# Editing a minibinder against the Amycolatopsis GlmZ(sRNA)-inactivating NTPase

The starting design is a helical minibinder of 64 residues that lays its fourth helix against a helix and a neighboring strand of the GlmZ(sRNA)-inactivating NTPase from Amycolatopsis. All structures here are predicted, and every effect on binding is a computed judgment of the interface, not a measurement.

Target sequence: MIQPAVNELTKVIVESFGYLHGEPPQAHLVVDLRNCLHNPAADPAMREMTGLYPQVHQHVLDTPGTFDVLAGVLETTRVLHRLHDLRSRKVTVAFGCAGGRHRSVVLANELTAALNREGIATTVTHRDISRPVVRTNR

Starting binder: SVKEKFEKASGNKLEAYYEFALAYLENGEGEYSEELGEIYSKFSEKEKARLAMILRAVLNFLND

In silico complex, binder last:
């Protein structure tokens, strides 16, 4: 799915979301973080924070598996970007975790920053970052 | 050929995955040729998982 709300220079659109807050967005790549990255919301100090806070951001980066997931998604996004000119389509990538506040926010921001550093114009949105915390162990 | 494209890319994992994905789309919809099967059999389980992610995403992109 292509989102025309971004400007014409944008090549990649990244979105974070929570599985507890609705269906996954339609995207070329949907990354489900629930089964591979530990949930920071189990820590009461972080539960009410978001992935925009430095403490949560660093916690997620230190979570085993985070950089392996990021490397794989970055490789895949670069492949789709090479195909972009053939289809005149923006590439869409979505990261999902349970609440859409911690893991998905951090990884979406990290992917966006990495792609922009490579000169691939990328925007990010965080669909569920302002939603109330829903208690879960997943 | 598929083997030639893969050999040109073999020193760069991203390039190798890309060339394999393109070869699969051109030659192996639903079934691999013997050559593609041999190349694939040499991937580790992690590499197979990454290739599967790439192939799925490429198909989604092309069919969008």
């Amino acid at each position: 799915m292509i989102q025309p709300a971004v400007n014409e220079l944008t090549k990649v659109i990244v979105e974070s979301f929570g599985y507890l807050h609705g269906e996954p967005p339609q995207a070329h790549l949907v990354v489900d973080l629930r089964n591979c990255l530990h949930n920071p919301a189990a820590d009461p100090a972080m539960r009410e924070m978001t992935g925009l806070y430095p403490q949560v951001h660093q916690h997620v980066l230190d979570t085993p598996g985070t950089f392996d997931v990021l490397a794989g998604v970055l490789e895949t996004t670069r492949v789709l970007h090479r195909l972009h000119d053939l289809r005149s389509r923006k590439v869409t990538v979505a990261f999902g975790c349970a609440g859409g506040r911690h893991r998905s926010v951090v990884l979406a921001n990290e992917l966006t920053a990495a792609l922009n550093r490579e000169g691939i114009a990328t925007t990010v949105t965080h669909r569920d970052i302002s939603r109330p915390v829903v208690r879960t162990n997943r | 050929s598929v083997k030639e494209k893969f050999e040109k890319a073999s020193g760069n994992k991203l390039e190798a995955y890309y060339e394999f994905a393109l070869a699969y789309l051109e030659n192996g919809e639903g079934e691999y040729s013997e050559e593609l099967g041999e190349i694939y059999s040499k991937f580790s389980e992690k590499e197979k998982a990454r290739l599967a992610m790439i192939l799925r995403a490429v198909l989604n992109f092309l069919n969008d």

Binder residues M53, I54, A57, V58 and F61 cover a largely nonpolar patch that includes target L29, V73, T76, V79, L80 and L83. At one end, binder K46 and R50 pair with target D68; at the other, binder N60 and D64 hydrogen-bond to target H28. From here on, residues belong to the binder unless marked as the target's.

## E15K, K46D, M53Q and D64Q

E15 and K46 form salt bridges with target R82 and D68, M53 rests on target L29, V73 and T76, and D64 hydrogen-bonds to target H28 and R89. What happens when the first two reverse charge and the others become glutamine?

The variant is expected to be a far weaker binder, and it has no reliable placement. Charge repulsion could contribute, but no single edit can be blamed.

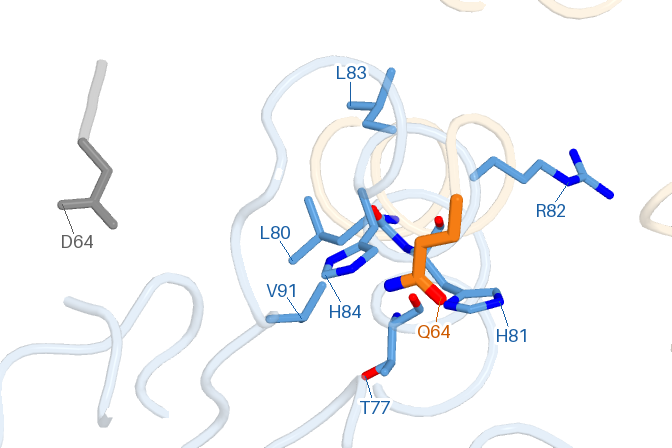
D64Q is overlaid on the earlier pose near target L80, L83 and H84, with the old side chain gray, the new one orange and target residues blue. Only one of the repeated predictions is pictured each time, with dashes for its possible hydrogen bonds; the description keeps to bonds found in a majority of the models.

## L14D and D64Q

L14, on the second helix, lies against target E75, while the terminal D64 holds target H28 and R89. How does the starting design fare with aspartate at 14 and glutamine at 64?

The calculation strongly disfavors the pair and finds no dependable pose. An acid beside target E75 may be repelled, and neutralizing position 64 may carry its own cost.

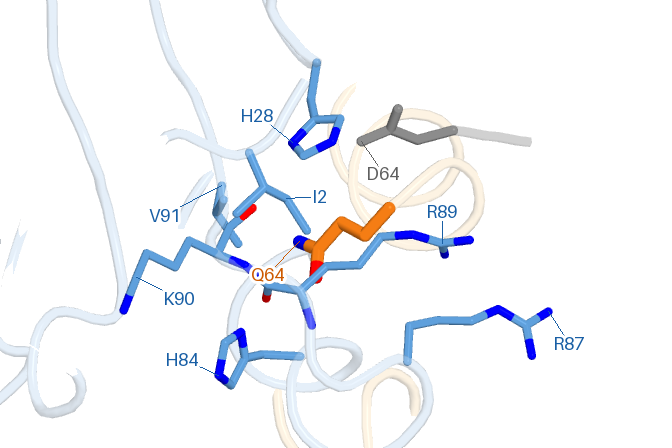
D64Q is overlaid on the earlier pose near target H28, R87 and R89.

## Y17G and D64E

Y17 has no steady contact with the target, whereas D64 bonds to target H28 and R89. What follows from glycine at 17 and a longer acid at 64?

Binding is predicted to be severely impaired, with the pose uncertain. Glycine may loosen the second helix, or glutamate may overshoot the partners that aspartate reaches.

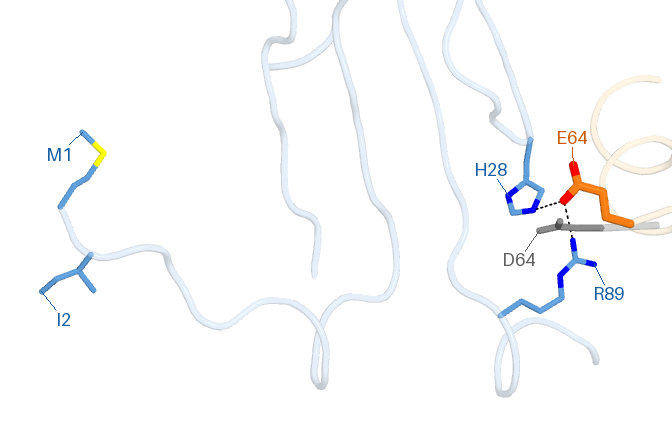
D64E appears with target H28 and R89.

## D64R

What if the only edit replaces D64, the partner of target H28 and R89, with arginine?

This variant is far inferior by the score and cannot be placed with confidence. A long, positive side chain probably suits the neighborhood of target R89 much less than a short acid does.

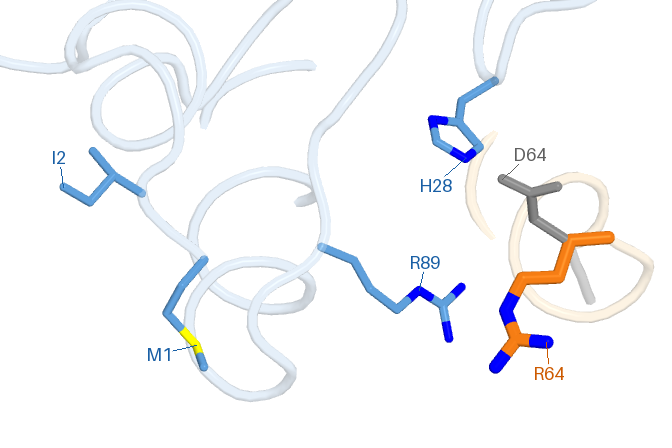
D64R is shown beside target H28 and R89.

## V58I

V58 sits on target L80 and L83 within the nonpolar patch. What does the extra carbon of isoleucine do here?

It is predicted to improve binding, and this becomes the best design so far. I58 contacts target V79 and L83, while L14 leaves target E75. The larger branched side chain likely fills the space along the target helix more fully.

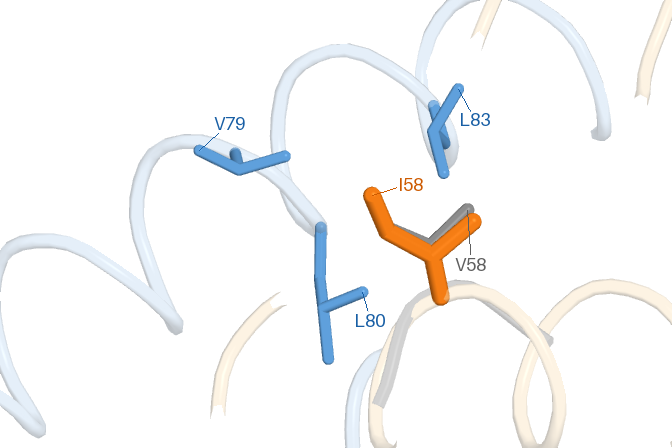
V58I is shown among target V79, L80 and L83.

## Y18W and K46R

With I58 in place, Y18 leans on target V79 and K46 only grazes target D68. How do a larger ring and a different positive group compare?

The calculation disfavors them, so neither is kept. R46 forms a salt bridge with target D68, as does R50, but W18 has no steady contact, and M53, I54 and D64 each give up some packing. The added charge pairing apparently does not repay those losses.

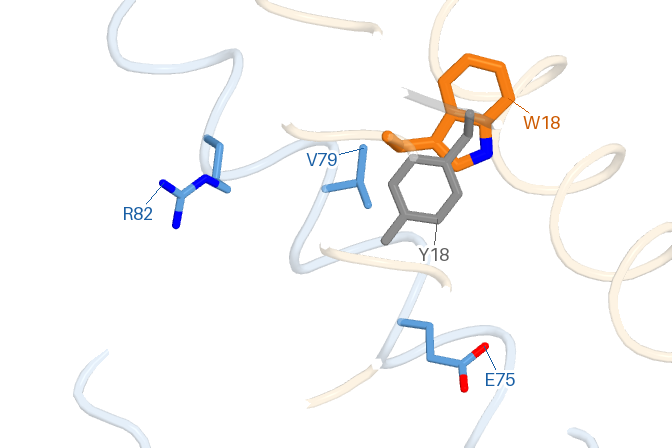
Y18W appears with target E75, V79 and R82.

## A57L and F61V

A57 nestles against target L29 and L80, and F61 spreads across target H28, L80, L83, H84, R87 and R89. What comes of enlarging the first and shrinking the second?

The exchange is predicted to be highly damaging, and no clear binding mode emerges. Leucine may crowd a tight spot, while valine may leave the ring's pocket partly empty.

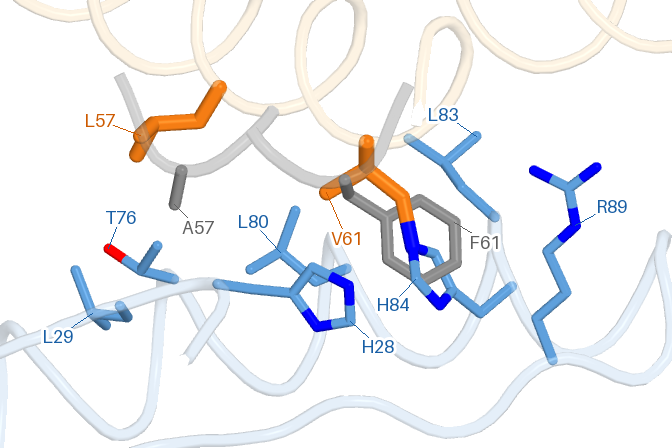
F61V and A57L are shown with target H28, L29, L80 and L83.

## M53L, I58M, N60H and L62E

M53 touches target L29, V73 and T76, and I58 touches target V79 and L83. N60 bonds to the backbone of target H28, and L62 skims target R87 and R89. How does this helix respond to leucine, methionine, histidine and glutamate, respectively?

A much weaker binder is expected, with no settled pose. Altered nonpolar shapes or loss of the asparagine's hydrogen bond could be responsible; the edits cannot be separated.

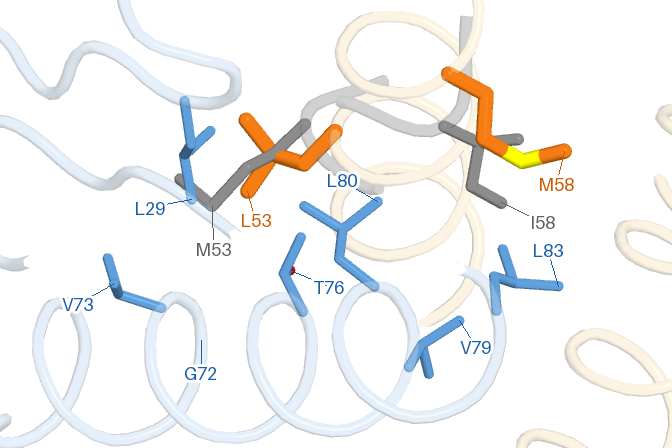
M53L and I58M appear with target L29, V73, V79 and L83.

## A57G

A57 offers target L29 and L80 a single methyl group. What happens when it is removed?

The edit is strongly disfavored by the calculation, and the binder's position becomes uncertain. Glycine probably both leaves a gap in the packing and makes the main binding helix less stable.

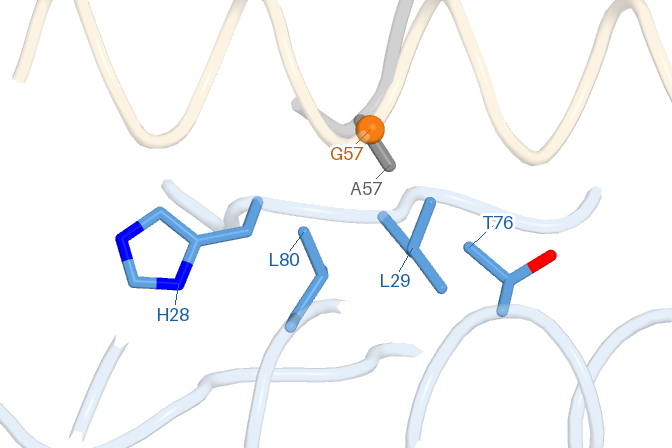
A57G is shown near target L29 and L80.

## R50N and F61Y

In the design carrying V58I, R50 lies on target G72 and pairs with target E75, while F61 fills the pocket around target H28, L80 and H84. What do a short, neutral residue at 50 and a ring hydroxyl at 61 bring?

Together they are predicted to be advantageous, and both are carried forward. N50 only brushes target G72 and T76, and Y61 stays in the pocket. The binder shifts, bringing V2 and K5 onto target F67 and F6 onto target L70, while Y18 and E19 lose their contacts. Recruiting the first helix may explain the gain, though neither edit can claim it alone.

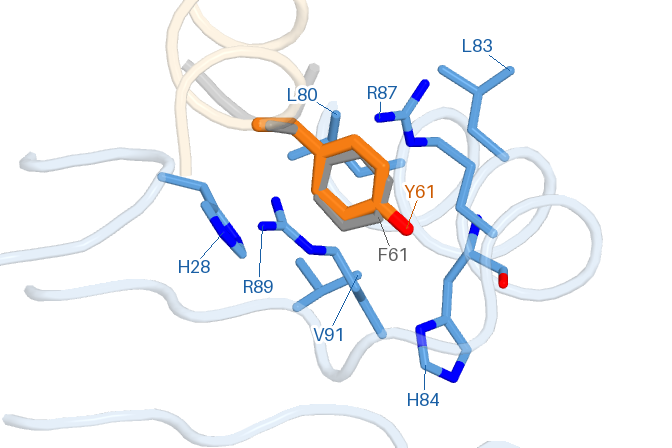
F61Y is shown among target H28, L80, H84 and R89.

## F6N and D64G

F6 now rests on target L70, L74 and A114, and D64 still bonds to target H28 and R89. Where do asparagine at 6 and glycine at 64 leave the design?

They leave it far inferior by the score, without a trustworthy pose. Removing a nonpolar ring and the terminal acidic side chain plausibly loosens both ends of the chain.

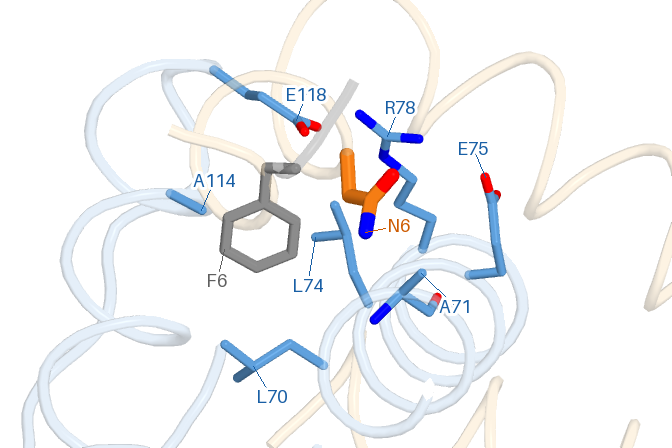
F6N is overlaid on the earlier pose near target L70, L74 and A114.

## V2I, K5Y, M53S and Y61E

V2 and K5 touch target F67, M53 meets target L29, V73 and T76, and Y61 sits by target H28 and L80. What if the first helix gains bulk while 53 becomes serine and 61 glutamate?

The combination is predicted to impair binding greatly, and its placement is unresolved. Polar side chains at 53 and 61 are likely a poor match for the nonpolar patch.

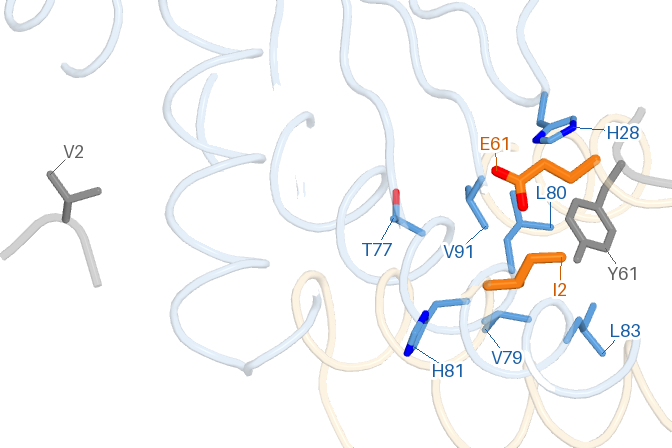
Y61E and V2I are overlaid on the earlier pose with target H28, V79, L80 and L83.

## K3W, S10V, L36V and Y40F

K3 makes glancing contact with target R117, as S10 does with target A71 and E75. L36 and Y40, on the third helix, have no steady target partners. What is the effect of tryptophan at 3, valines at 10 and 36, and phenylalanine at 40?

The variant is expected to be a stronger binder and becomes the best design so far. The pose shifts again, with the first helix leaving target F67 and L70. W3 settles on target V79 and joins S1 and V2 in hydrogen-bonding to target E75. Of the edited residues, only W3 steadily touches the target, but the others may help indirectly through the fold.

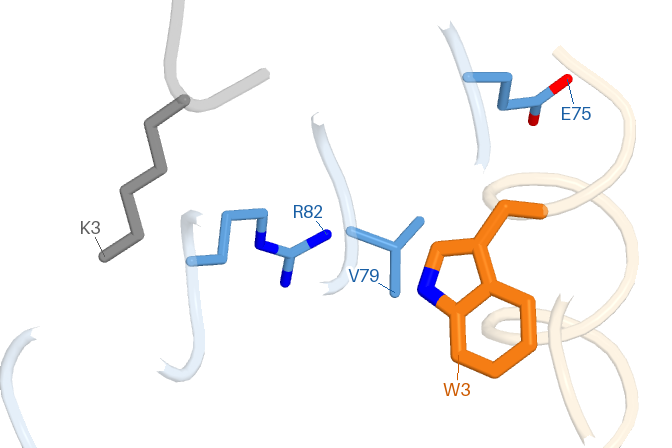
K3W is shown near target E75, V79 and R82, with the old binder overlaid on the new pose.

## I54V and D64V

I54 lies across target E75, T76 and V79, and D64 has a hydrogen bond to target H28 and a salt bridge to target R89. How does valine serve at both positions?

It is predicted to be very damaging. V54 keeps target T76 and V79 but loses target E75, and V64 hardly reaches target H28 and R89. Losing the terminal polar bonds is a likely cause, perhaps compounded by thinner packing at 54.

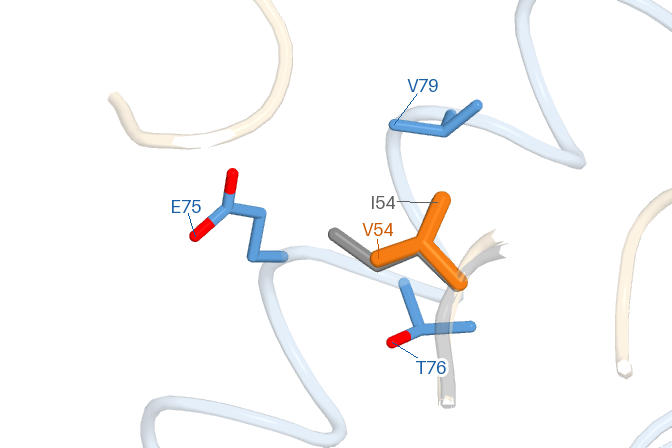
I54V appears with target E75, T76 and V79.

## E45A

E45 is on the fourth helix but has no lasting target contact. Does trimming it to alanine matter?

The edit is predicted to be tolerated, with essentially no change, and is not adopted. A45 also lacks a partner, which probably explains the indifference.

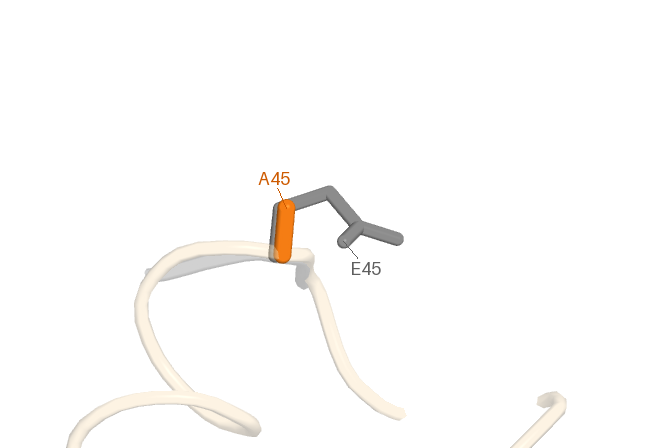
E45A is shown with no target residue close enough to draw.

## M53S and I54Q

M53 covers target L29, G72 and V73, next to I54 on target E75, T76 and V79. What happens when both turn polar?

The calculation heavily disfavors this variant and gives it no firm pose. Serine and glutamine presumably cannot replace the hydrophobic packing at the center of the interface.

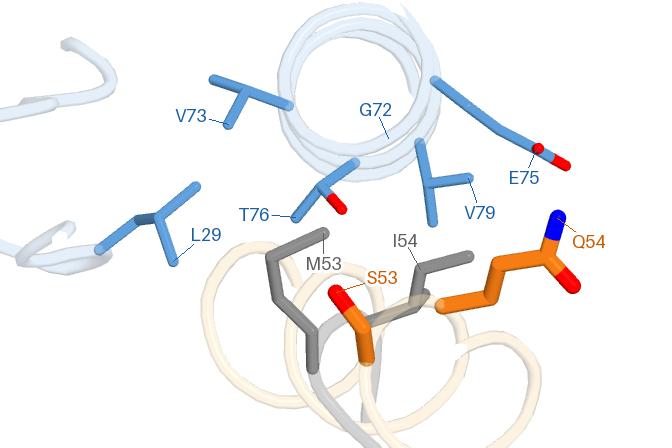
I54Q and M53S are overlaid on the earlier pose near target L29, V73, T76 and V79.

## K46R and L62M

K46 pairs with target D68, and L62 rests against target R87. How do two conservative swaps, to arginine and methionine, turn out?

The result is expected to be a far weaker binder, with no reliable placement. The contacts do not explain so large a drop. Both variants containing K46R lose ground, but neither tests it alone.

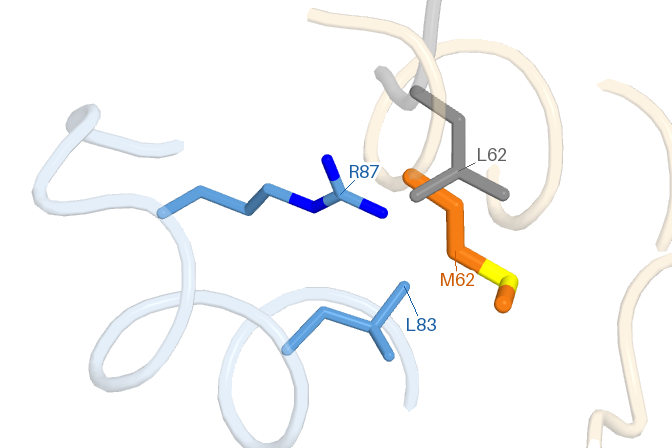
L62M is overlaid on the earlier pose beside target L83 and R87.

## N12E and A16S

Neither N12, in a loop, nor A16, on the second helix, steadily touches the target. What do glutamate and serine do there?

The variant is superior by the score, and both edits are kept. E12 and S16 make no steady target contacts either, so the interface offers no direct explanation.

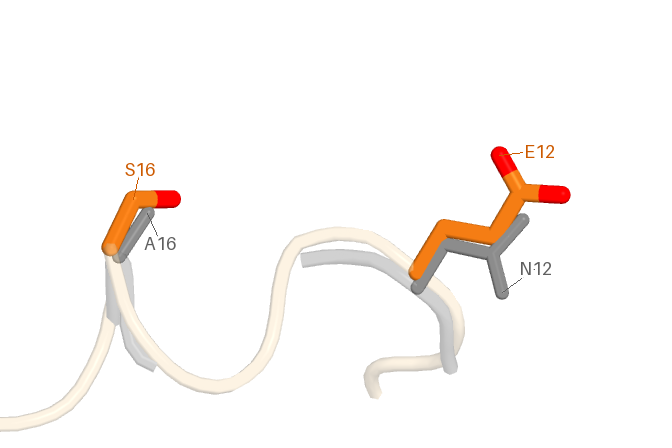
N12E and A16S are shown with no target residue close enough to draw.

## E45A alongside E12 and S16

E45 still has no steady target partner. Does alanine behave differently in this updated design?

Predicted binding is again about the same, so E45 stays. A45 gains no contact, and L62 loses its packing against target R87 at no evident cost.

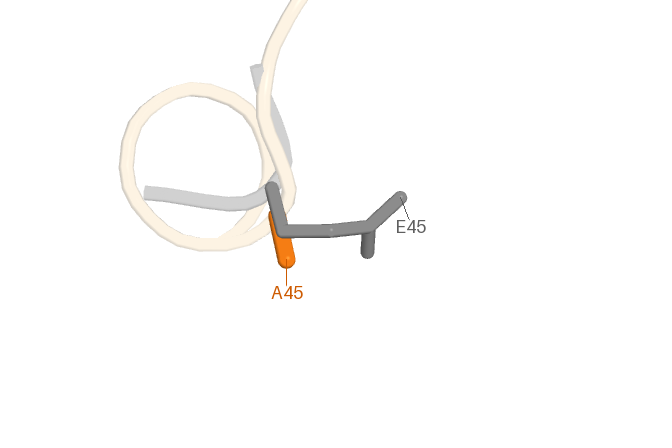
E45A appears with no target residue in drawing range.

## The resulting design and what the target favors

The best design overall carries K3W, S10V, N12E, A16S, L36V, Y40F, R50N, V58I and F61Y. It is expected to be a far stronger binder than the start, and its interface is predicted with confidence.

Final binder: SVWEKFEKAVGEKLESYYEFALAYLENGEGEYSEEVGEIFSKFSEKEKANLAMILRAILNYLND

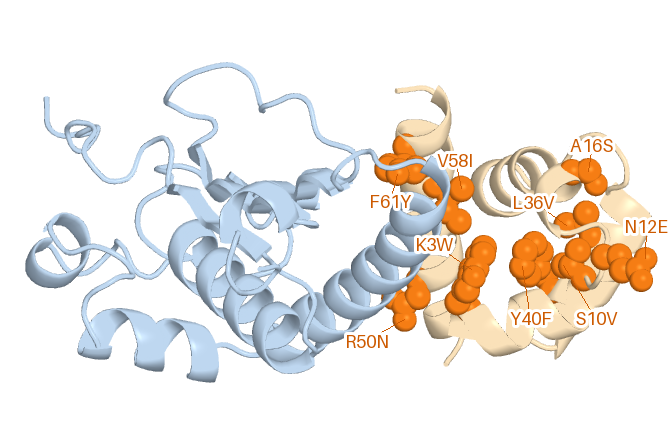
The whole final complex shows the target in pale blue and the binder in pale orange, with side chains that differ from the start as orange spheres.

The predictions favor a nonpolar helical face over target L29, T76, V79, L80 and L83. That means methionine at 53, isoleucine at 54 and 58, alanine at 57, and an aromatic ring at 61 reaching toward target H28 and H84. Of the retained edits, only V58I shows its benefit in isolation.

Around this core, the favored design pairs K46 with target D68, bonds N60 to target H28, and places the short acid D64 by target H28 and R89. Its first residues hydrogen-bond to target E75, with W3 resting on target V79.

The calculations argue directly against glycine at 57 and arginine at 64. Combined edits also suggest avoiding other replacements for D64, polar residues at 53 and 54, and loss of the ring at 61.